Editing a helical minibinder against a cupin domain

The surface this binder covers is a patch of strands and loops on a cupin type-2 domain-containing protein from leotiomyceta. It mixes hydrophobic side chains with exposed backbone and charges of both signs, and an 86-residue minibinder lays two helices across it. All structures and binding outcomes here are computed rather than measured, so they may be mistaken.

Target sequence: MGPPPSTSTGVPPASTRGLSHPKRFITDHDSEGNAIFSTALPEEIPFQQIPNDAIFSLCYATNESPVLLNDNADINVYSNYLHNLPGVMIPGGTVLRMVDLPPGAISPMHRTVSLDYGVVLEGEIELILDKGATRLMKRGDMSVQRGTIHAWKNVSADGKWARMLYILQECKPLEISGQELGEDYGGLQVPKSQN

Starting binder: GVEEVEAEMRMYEKMYRVQRKRYRDLLKELREELAEARDAGDDAEAAETQATIERREDHLATVIEQEKRQFAELRAAKRAEEAAEQ

Here is the predicted structure of the unmutated complex.
Amino acid sequence: MGPPPSTSTGVPPASTRGLSHPKRFITDHDSEGNAIFSTALPEEIPFQQIPNDAIFSLCYATNESPVLLNDNADINVYSNYLHNLPGVMIPGGTVLRMVDLPPGAISPMHRTVSLDYGVVLEGEIELILDKGATRLMKRGDMSVQRGTIHAWKNVSADGKWARMLYILQECKPLEISGQELGEDYGGLQVPKSQN
Amino acid sequence: GVEEVEAEMRMYEKMYRVQRKRYRDLLKELREELAEARDAGDDAEAAETQATIERREDHLATVIEQEKRQFAELRAAKRAEEAAEQ
């Protein structure tokens, strides 16, 4: 297995967008079972830029539930995903993702078959649903998305970047009035993620 | 390389086409609802629907402007890859 991809290659430092570069502290156990900090991965989160101007980081990922922690199985799963980035959601597992949105940017409207937790960490975000439904989310506000089609718009004042933290987990198929609501990636071709 | 940038361009062309159509379809439905509210003399409903239309028009305008900026960047990236291959 090769080394994990270099973080922030080709991505400007977060300070250029007025944001901190967060750290992620992964815990572990020594051979006697004492709680320690893992040294298996760098503490700085890895950012990737995509051409639609958003900057995202896959902060952790799992591919099964309950999660297997023995022998660093979960760390190894996540490390493999860093070499082969997953789609929006991982079947059977979880995704922890951070997204920095440029001033005024709007994400594609999309849906995954997942239960999604979202938290605004910086700036202000408009959560956009169907038929005119919107909510303004301020720093610290959270969303619980139950398989809904949605978009995020950065509505922060004064040209500021916004930051969201997302946790996605697969849900069972959702059916409304006899029709299954499947995945809708808004026209994006999503990388296949199977493990 | 150039082929990777071109593949990304094709993917985002499709994504933006889907997004523009989605907003336009929503606006069409809202305009029909506005006409119905006006025909019924329901001024409160008409005002609410009109406000919603304006918000969705702003969202669509944002999508269109964002598409233009992103493709300017993708074309620049393509030119840089072409120059590196010279």

Each trial edits the best design so far. Residues belong to the binder unless marked as the target's.

Q: What do R22S on the first helix and H59V on the second do?

A: Predicted affinity falls sharply. R22 lies against target M109 and I149, hydrogen-bonds to the former's backbone and forms a salt bridge with target D184. H59 rests on target I106 and I128 and hydrogen-bonds to target E126. The shorter replacements probably cannot span these gaps, but the variant has no reliable placement to inspect.

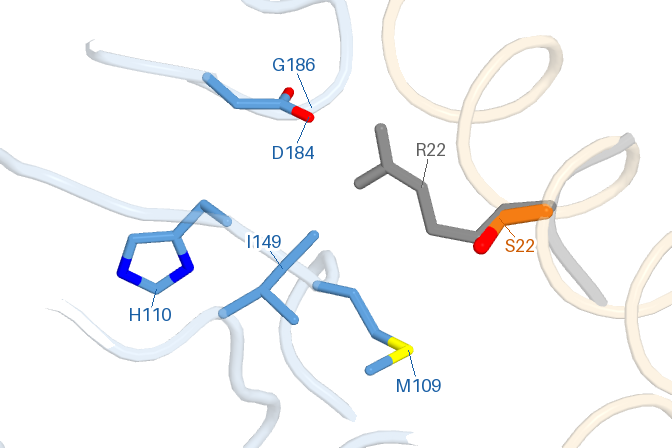
R22S overlaid on the earlier pose, with the old side chain gray, the new one orange, and target residues including M109, I149 and D184 blue. Only one of the repeated predictions is pictured each time, with dashes for its possible hydrogen bonds; the text counts only contacts that most of the models share.

Q: How about Q19L with R56E?

A: The variant is predicted to bind far worse, and its position is uncertain. Q19, on the first helix, hydrogen-bonds to the backbone of target M109 and G186, while R56, on the second, does so at target L129. Leucine has no polar group and glutamate reverses a charge, so either could be responsible.

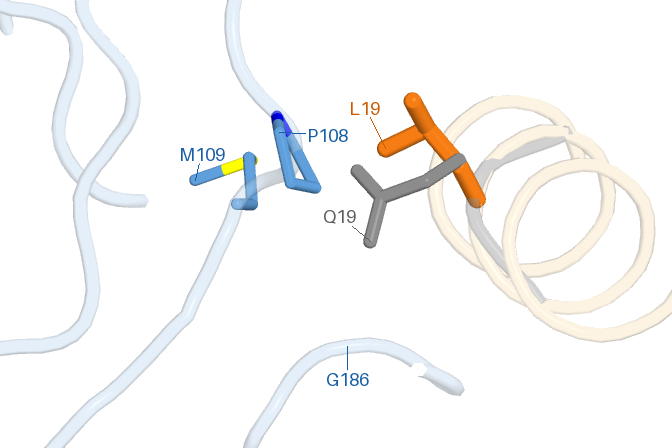
Q19L overlaid on the earlier pose, beside target P108, M109 and G186.

Q: What happens with R22E and E73H?

A: This is a poorer predicted binder. Position 22 loses its contacts and now puts a negative charge near target D184. On the second helix, E73H removes a similar repulsion with target D53, but any benefit seems to be outweighed.

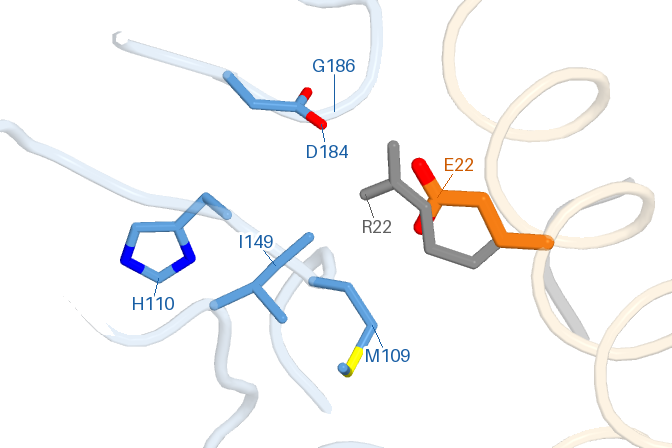
R22E with target M109, I149 and D184.

Q: And Y16Q with V63N?

A: The predicted loss is large, leaving no trustworthy model of the complex. Y16 only grazes target N52, whereas V63 sits against target I106. Polar asparagine plausibly suits that hydrophobic neighbor poorly, though Y16Q may contribute.

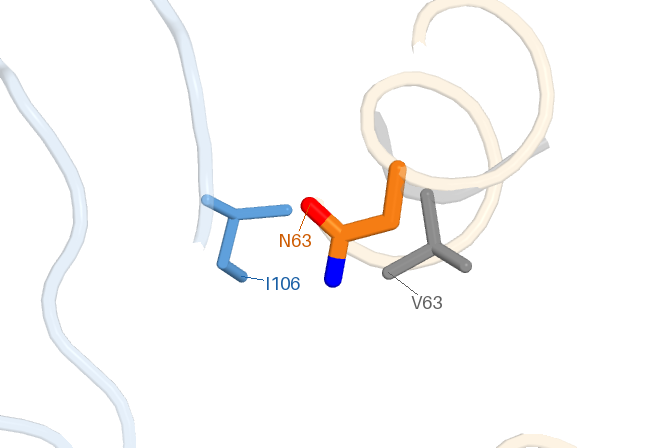
V63N superimposed on the earlier pose, next to target I106.

Q: What if Q19L is paired with R56K?

A: The design is predicted to bind much more weakly, again without a dependable pose. Keeping the positive charge at 56 does not rescue it. Suspicion falls on the shared Q19L and its missing amide, although that edit is not tested alone.

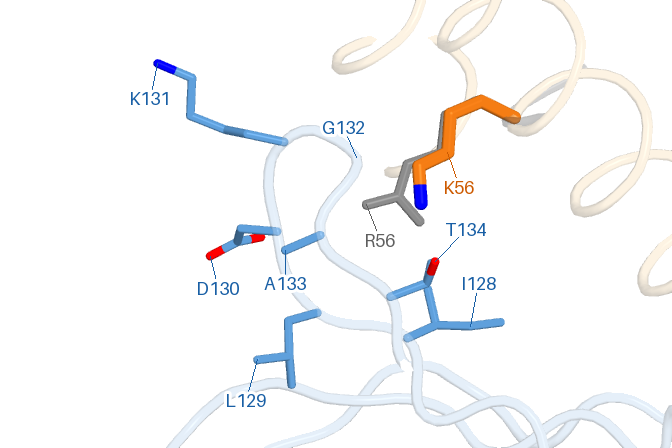
R56K overlaid on the earlier pose, along target I128 through T134.

Q: How do R56Q and L74R fare?

A: Predicted affinity falls steeply. Glutamine may not reproduce R56's contacts with target L129 and G132. L74 has no lasting contact with the target, but a charge there could disturb the binder's own packing. The variant's placement is too uncertain to decide.

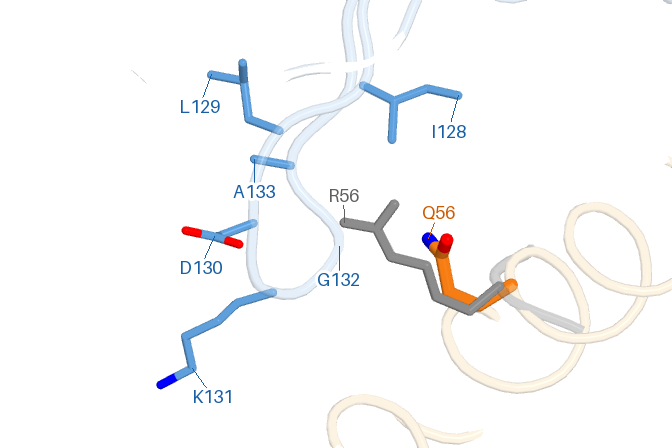
R56Q superimposed on the earlier pose, near target L129 and G132.

Q: What about the neighboring edits D58W and H59K?

A: They give a much poorer predicted binder, with no clear docking position. Tryptophan cannot keep D58's salt bridge to target K153. Lysine could in principle pair with target E126, but may fit less well than histidine's ring over target I106 and I128.

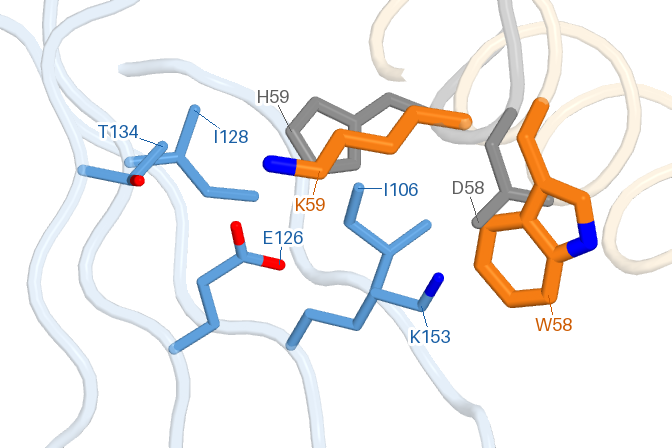
D58W and H59K overlaid on the earlier pose, with target I106, E126, I128 and K153.

Q: What comes of E33L and D58N?

A: The pair is predicted to bind worse. Asparagine still hydrogen-bonds to target K153, but the salt bridge is gone, suggesting that charge matters here. E33L also removes a faint contact between the first helix and target K131, so the cause may be shared.

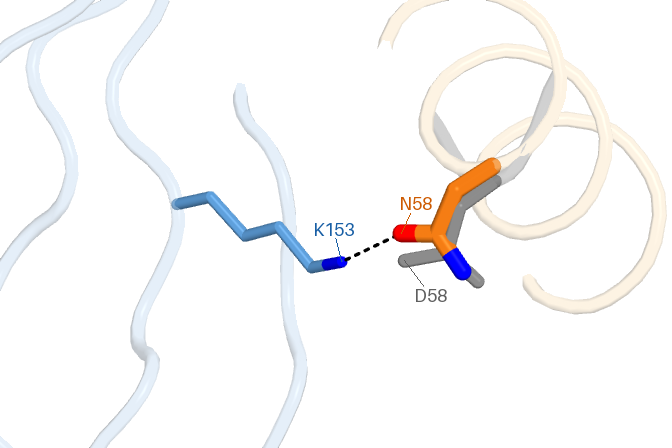
D58N beside target K153.

Q: What is the effect of E29D with E73R?

A: Predicted affinity rises, and both edits are carried forward. Where E73 faced target D53 with a like charge, arginine forms a salt bridge. Position 29 makes no persistent target contact before or after, so relief of the repulsion at 73 is the likelier explanation, though it is not isolated.

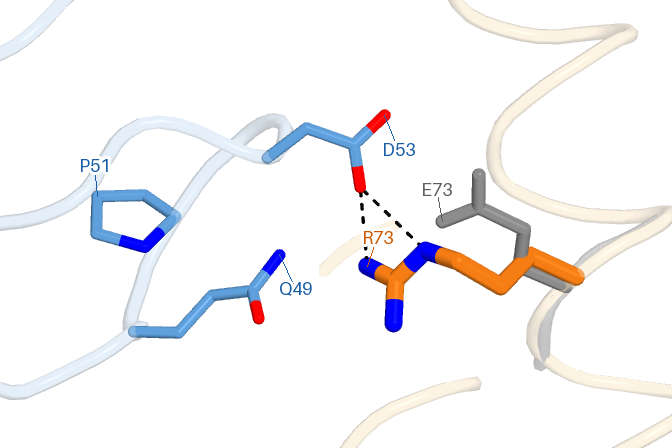
E73R with target Q49, P51 and D53.

Q: How does the design respond to Y16S and Q66M?

A: It is predicted to bind far more weakly and cannot be placed with confidence. In the best design so far, Y16 hydrogen-bonds to target N52, while Q66 touches that residue and hydrogen-bonds to the backbone of target I106. Serine is probably too short, and methionine lacks the amide.

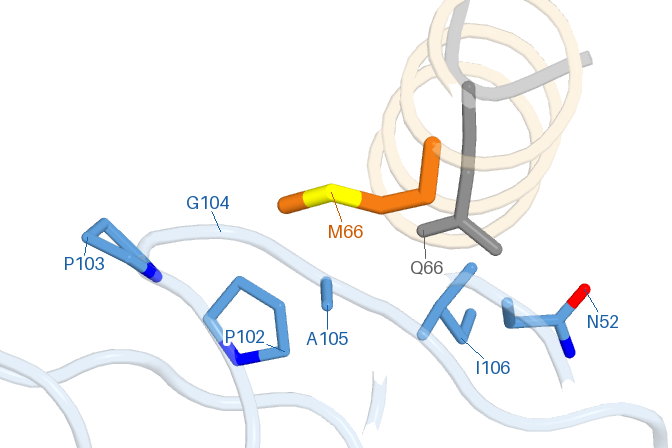
Q66M overlaid on the earlier pose, near target N52, A105 and I106.

Q: What do D58P and Q70M do on the second helix?

A: They bring a predicted loss. P58 only brushes target K153, giving up the salt bridge, and proline may strain the helix. M70 trades glancing contacts with target N52 and D53 for packing against target P51. Further contacts appear at target L188, K131 and T134, apparently without compensating.

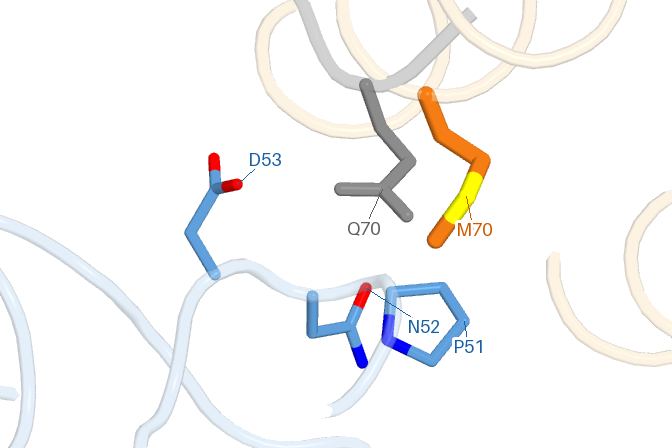
Q70M with target P51, N52 and D53.

Q: And R55M together with R56S?

A: This design is predicted to bind more tightly and becomes the best design so far. The arginines' hydrogen bonds to the backbone of target G132 and L129 disappear. Instead, M55 settles against T134 on a target strand, and S56 skims target G132. Elsewhere, Y12 gains contact with target L188, and L26 with target K131.

Shedding two bulky charged side chains may let the helices seat better. Those Y12 and L26 contacts also appear with D58P and Q70M, however, so they do not guarantee a gain. Arginine at 56 is evidently dispensable, at least beside M55.

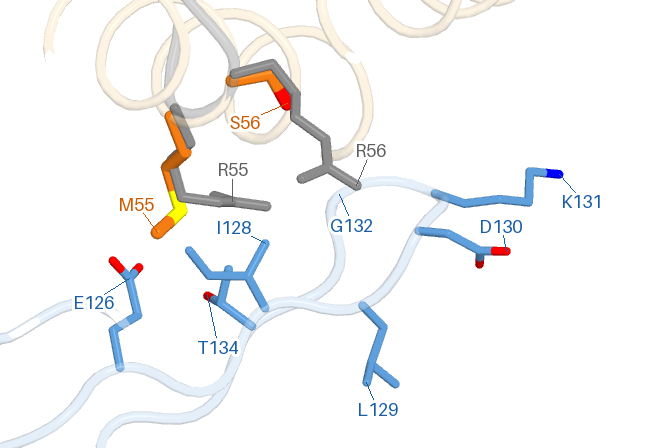
R55M and R56S with target L129, G132 and T134.

Q: What follows from M11K and V18F on the first helix?

A: Predicted affinity falls. Lysine keeps methionine's contact with target L188 but loses target Q189, while phenylalanine covers target G186 and G187 as valine did. A charge beside leucine, or extra bulk against the loop, could be the cost, but the contacts do not settle which.

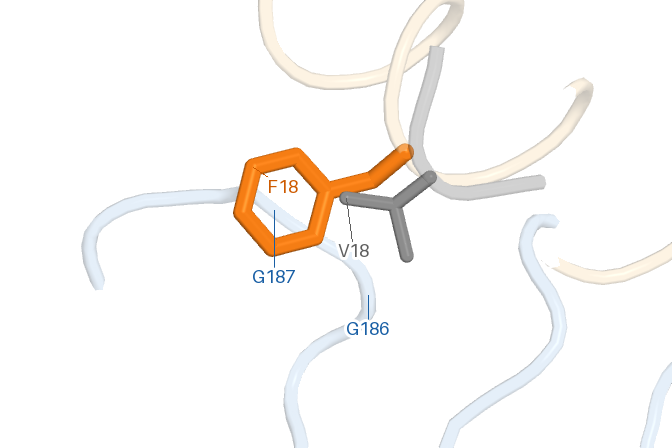
V18F against target G186 and G187.

Q: How do Q19I and R22N perform?

A: The result is a far poorer predicted binder. I19 still touches target P108 but loses the backbone hydrogen bonds to target M109 and G186. N22 holds no stable contact, so the bridge to target D184 goes too. M15, Y23 and V63 also lose packing, although Q66 gains some, which suggests that the original polar pair helps position both helices.

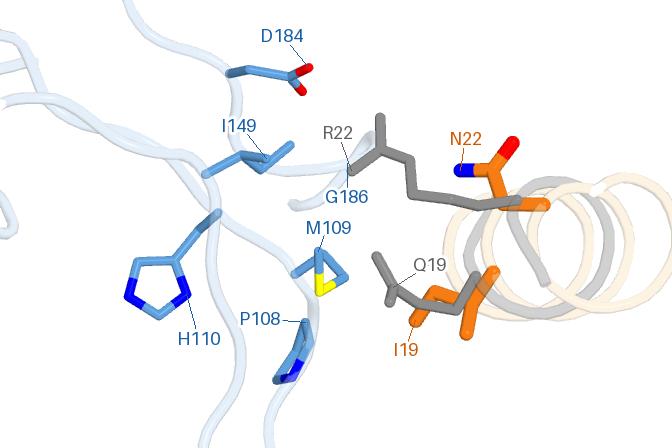
Q19I and R22N with target P108, M109, D184 and G186.

Q: What changes with E8V and R73S?

A: Predicted affinity stays about level, and the edits are not kept. Position 8 has no consistent target contact either way. The salt bridge to target D53 vanishes, as does Y12's contact with target L188. This hints that removing glutamate at 73 matters more than adding arginine.

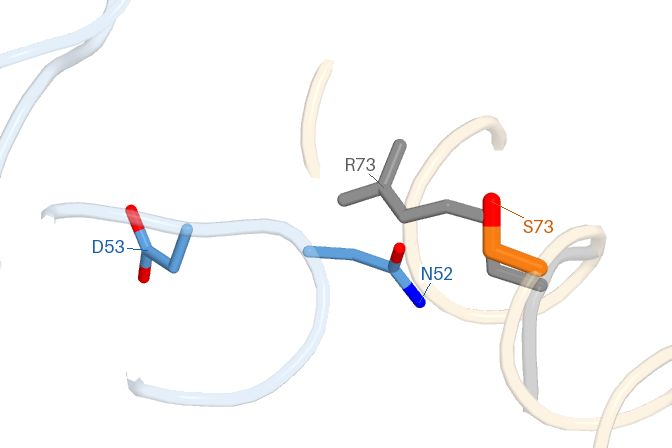
R73S near target N52 and D53.

The best design overall carries E29D, R55M, R56S and E73R. It is predicted to bind far better than the start, with a confidently modelled interface.

Final binder: GVEEVEAEMRMYEKMYRVQRKRYRDLLKDLREELAEARDAGDDAEAAETQATIEMSEDHLATVIEQEKRQFARLRAAKRAEEAAEQ

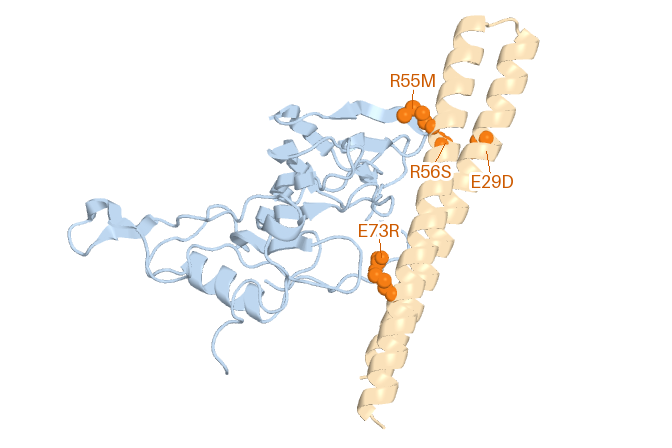
The final complex, with the target pale blue, the binder pale orange and the side chains that differ from the start as orange spheres.

So what does this target want? Because the edits come in pairs, the preferences at single positions are inferences. On the first helix, the predictions favor Q19 and R22, long polar side chains that reach the target's loop backbone and, for arginine, target D184. Around them, hydrophobic M11, M15 and compact V18 cover the target loop around G187 and L188.

On the second helix, they favor an acid at 58 for target K153, histidine at 59 for target I106, I128 and E126, and a small hydrophobic residue at 63 with an amide at 66 for target I106. Methionine at 55 with serine at 56 is preferred over two arginines. They argue against placing acids opposite target D53 or D184, putting proline at 58, and exchanging the backbone-binding glutamines for hydrophobic side chains.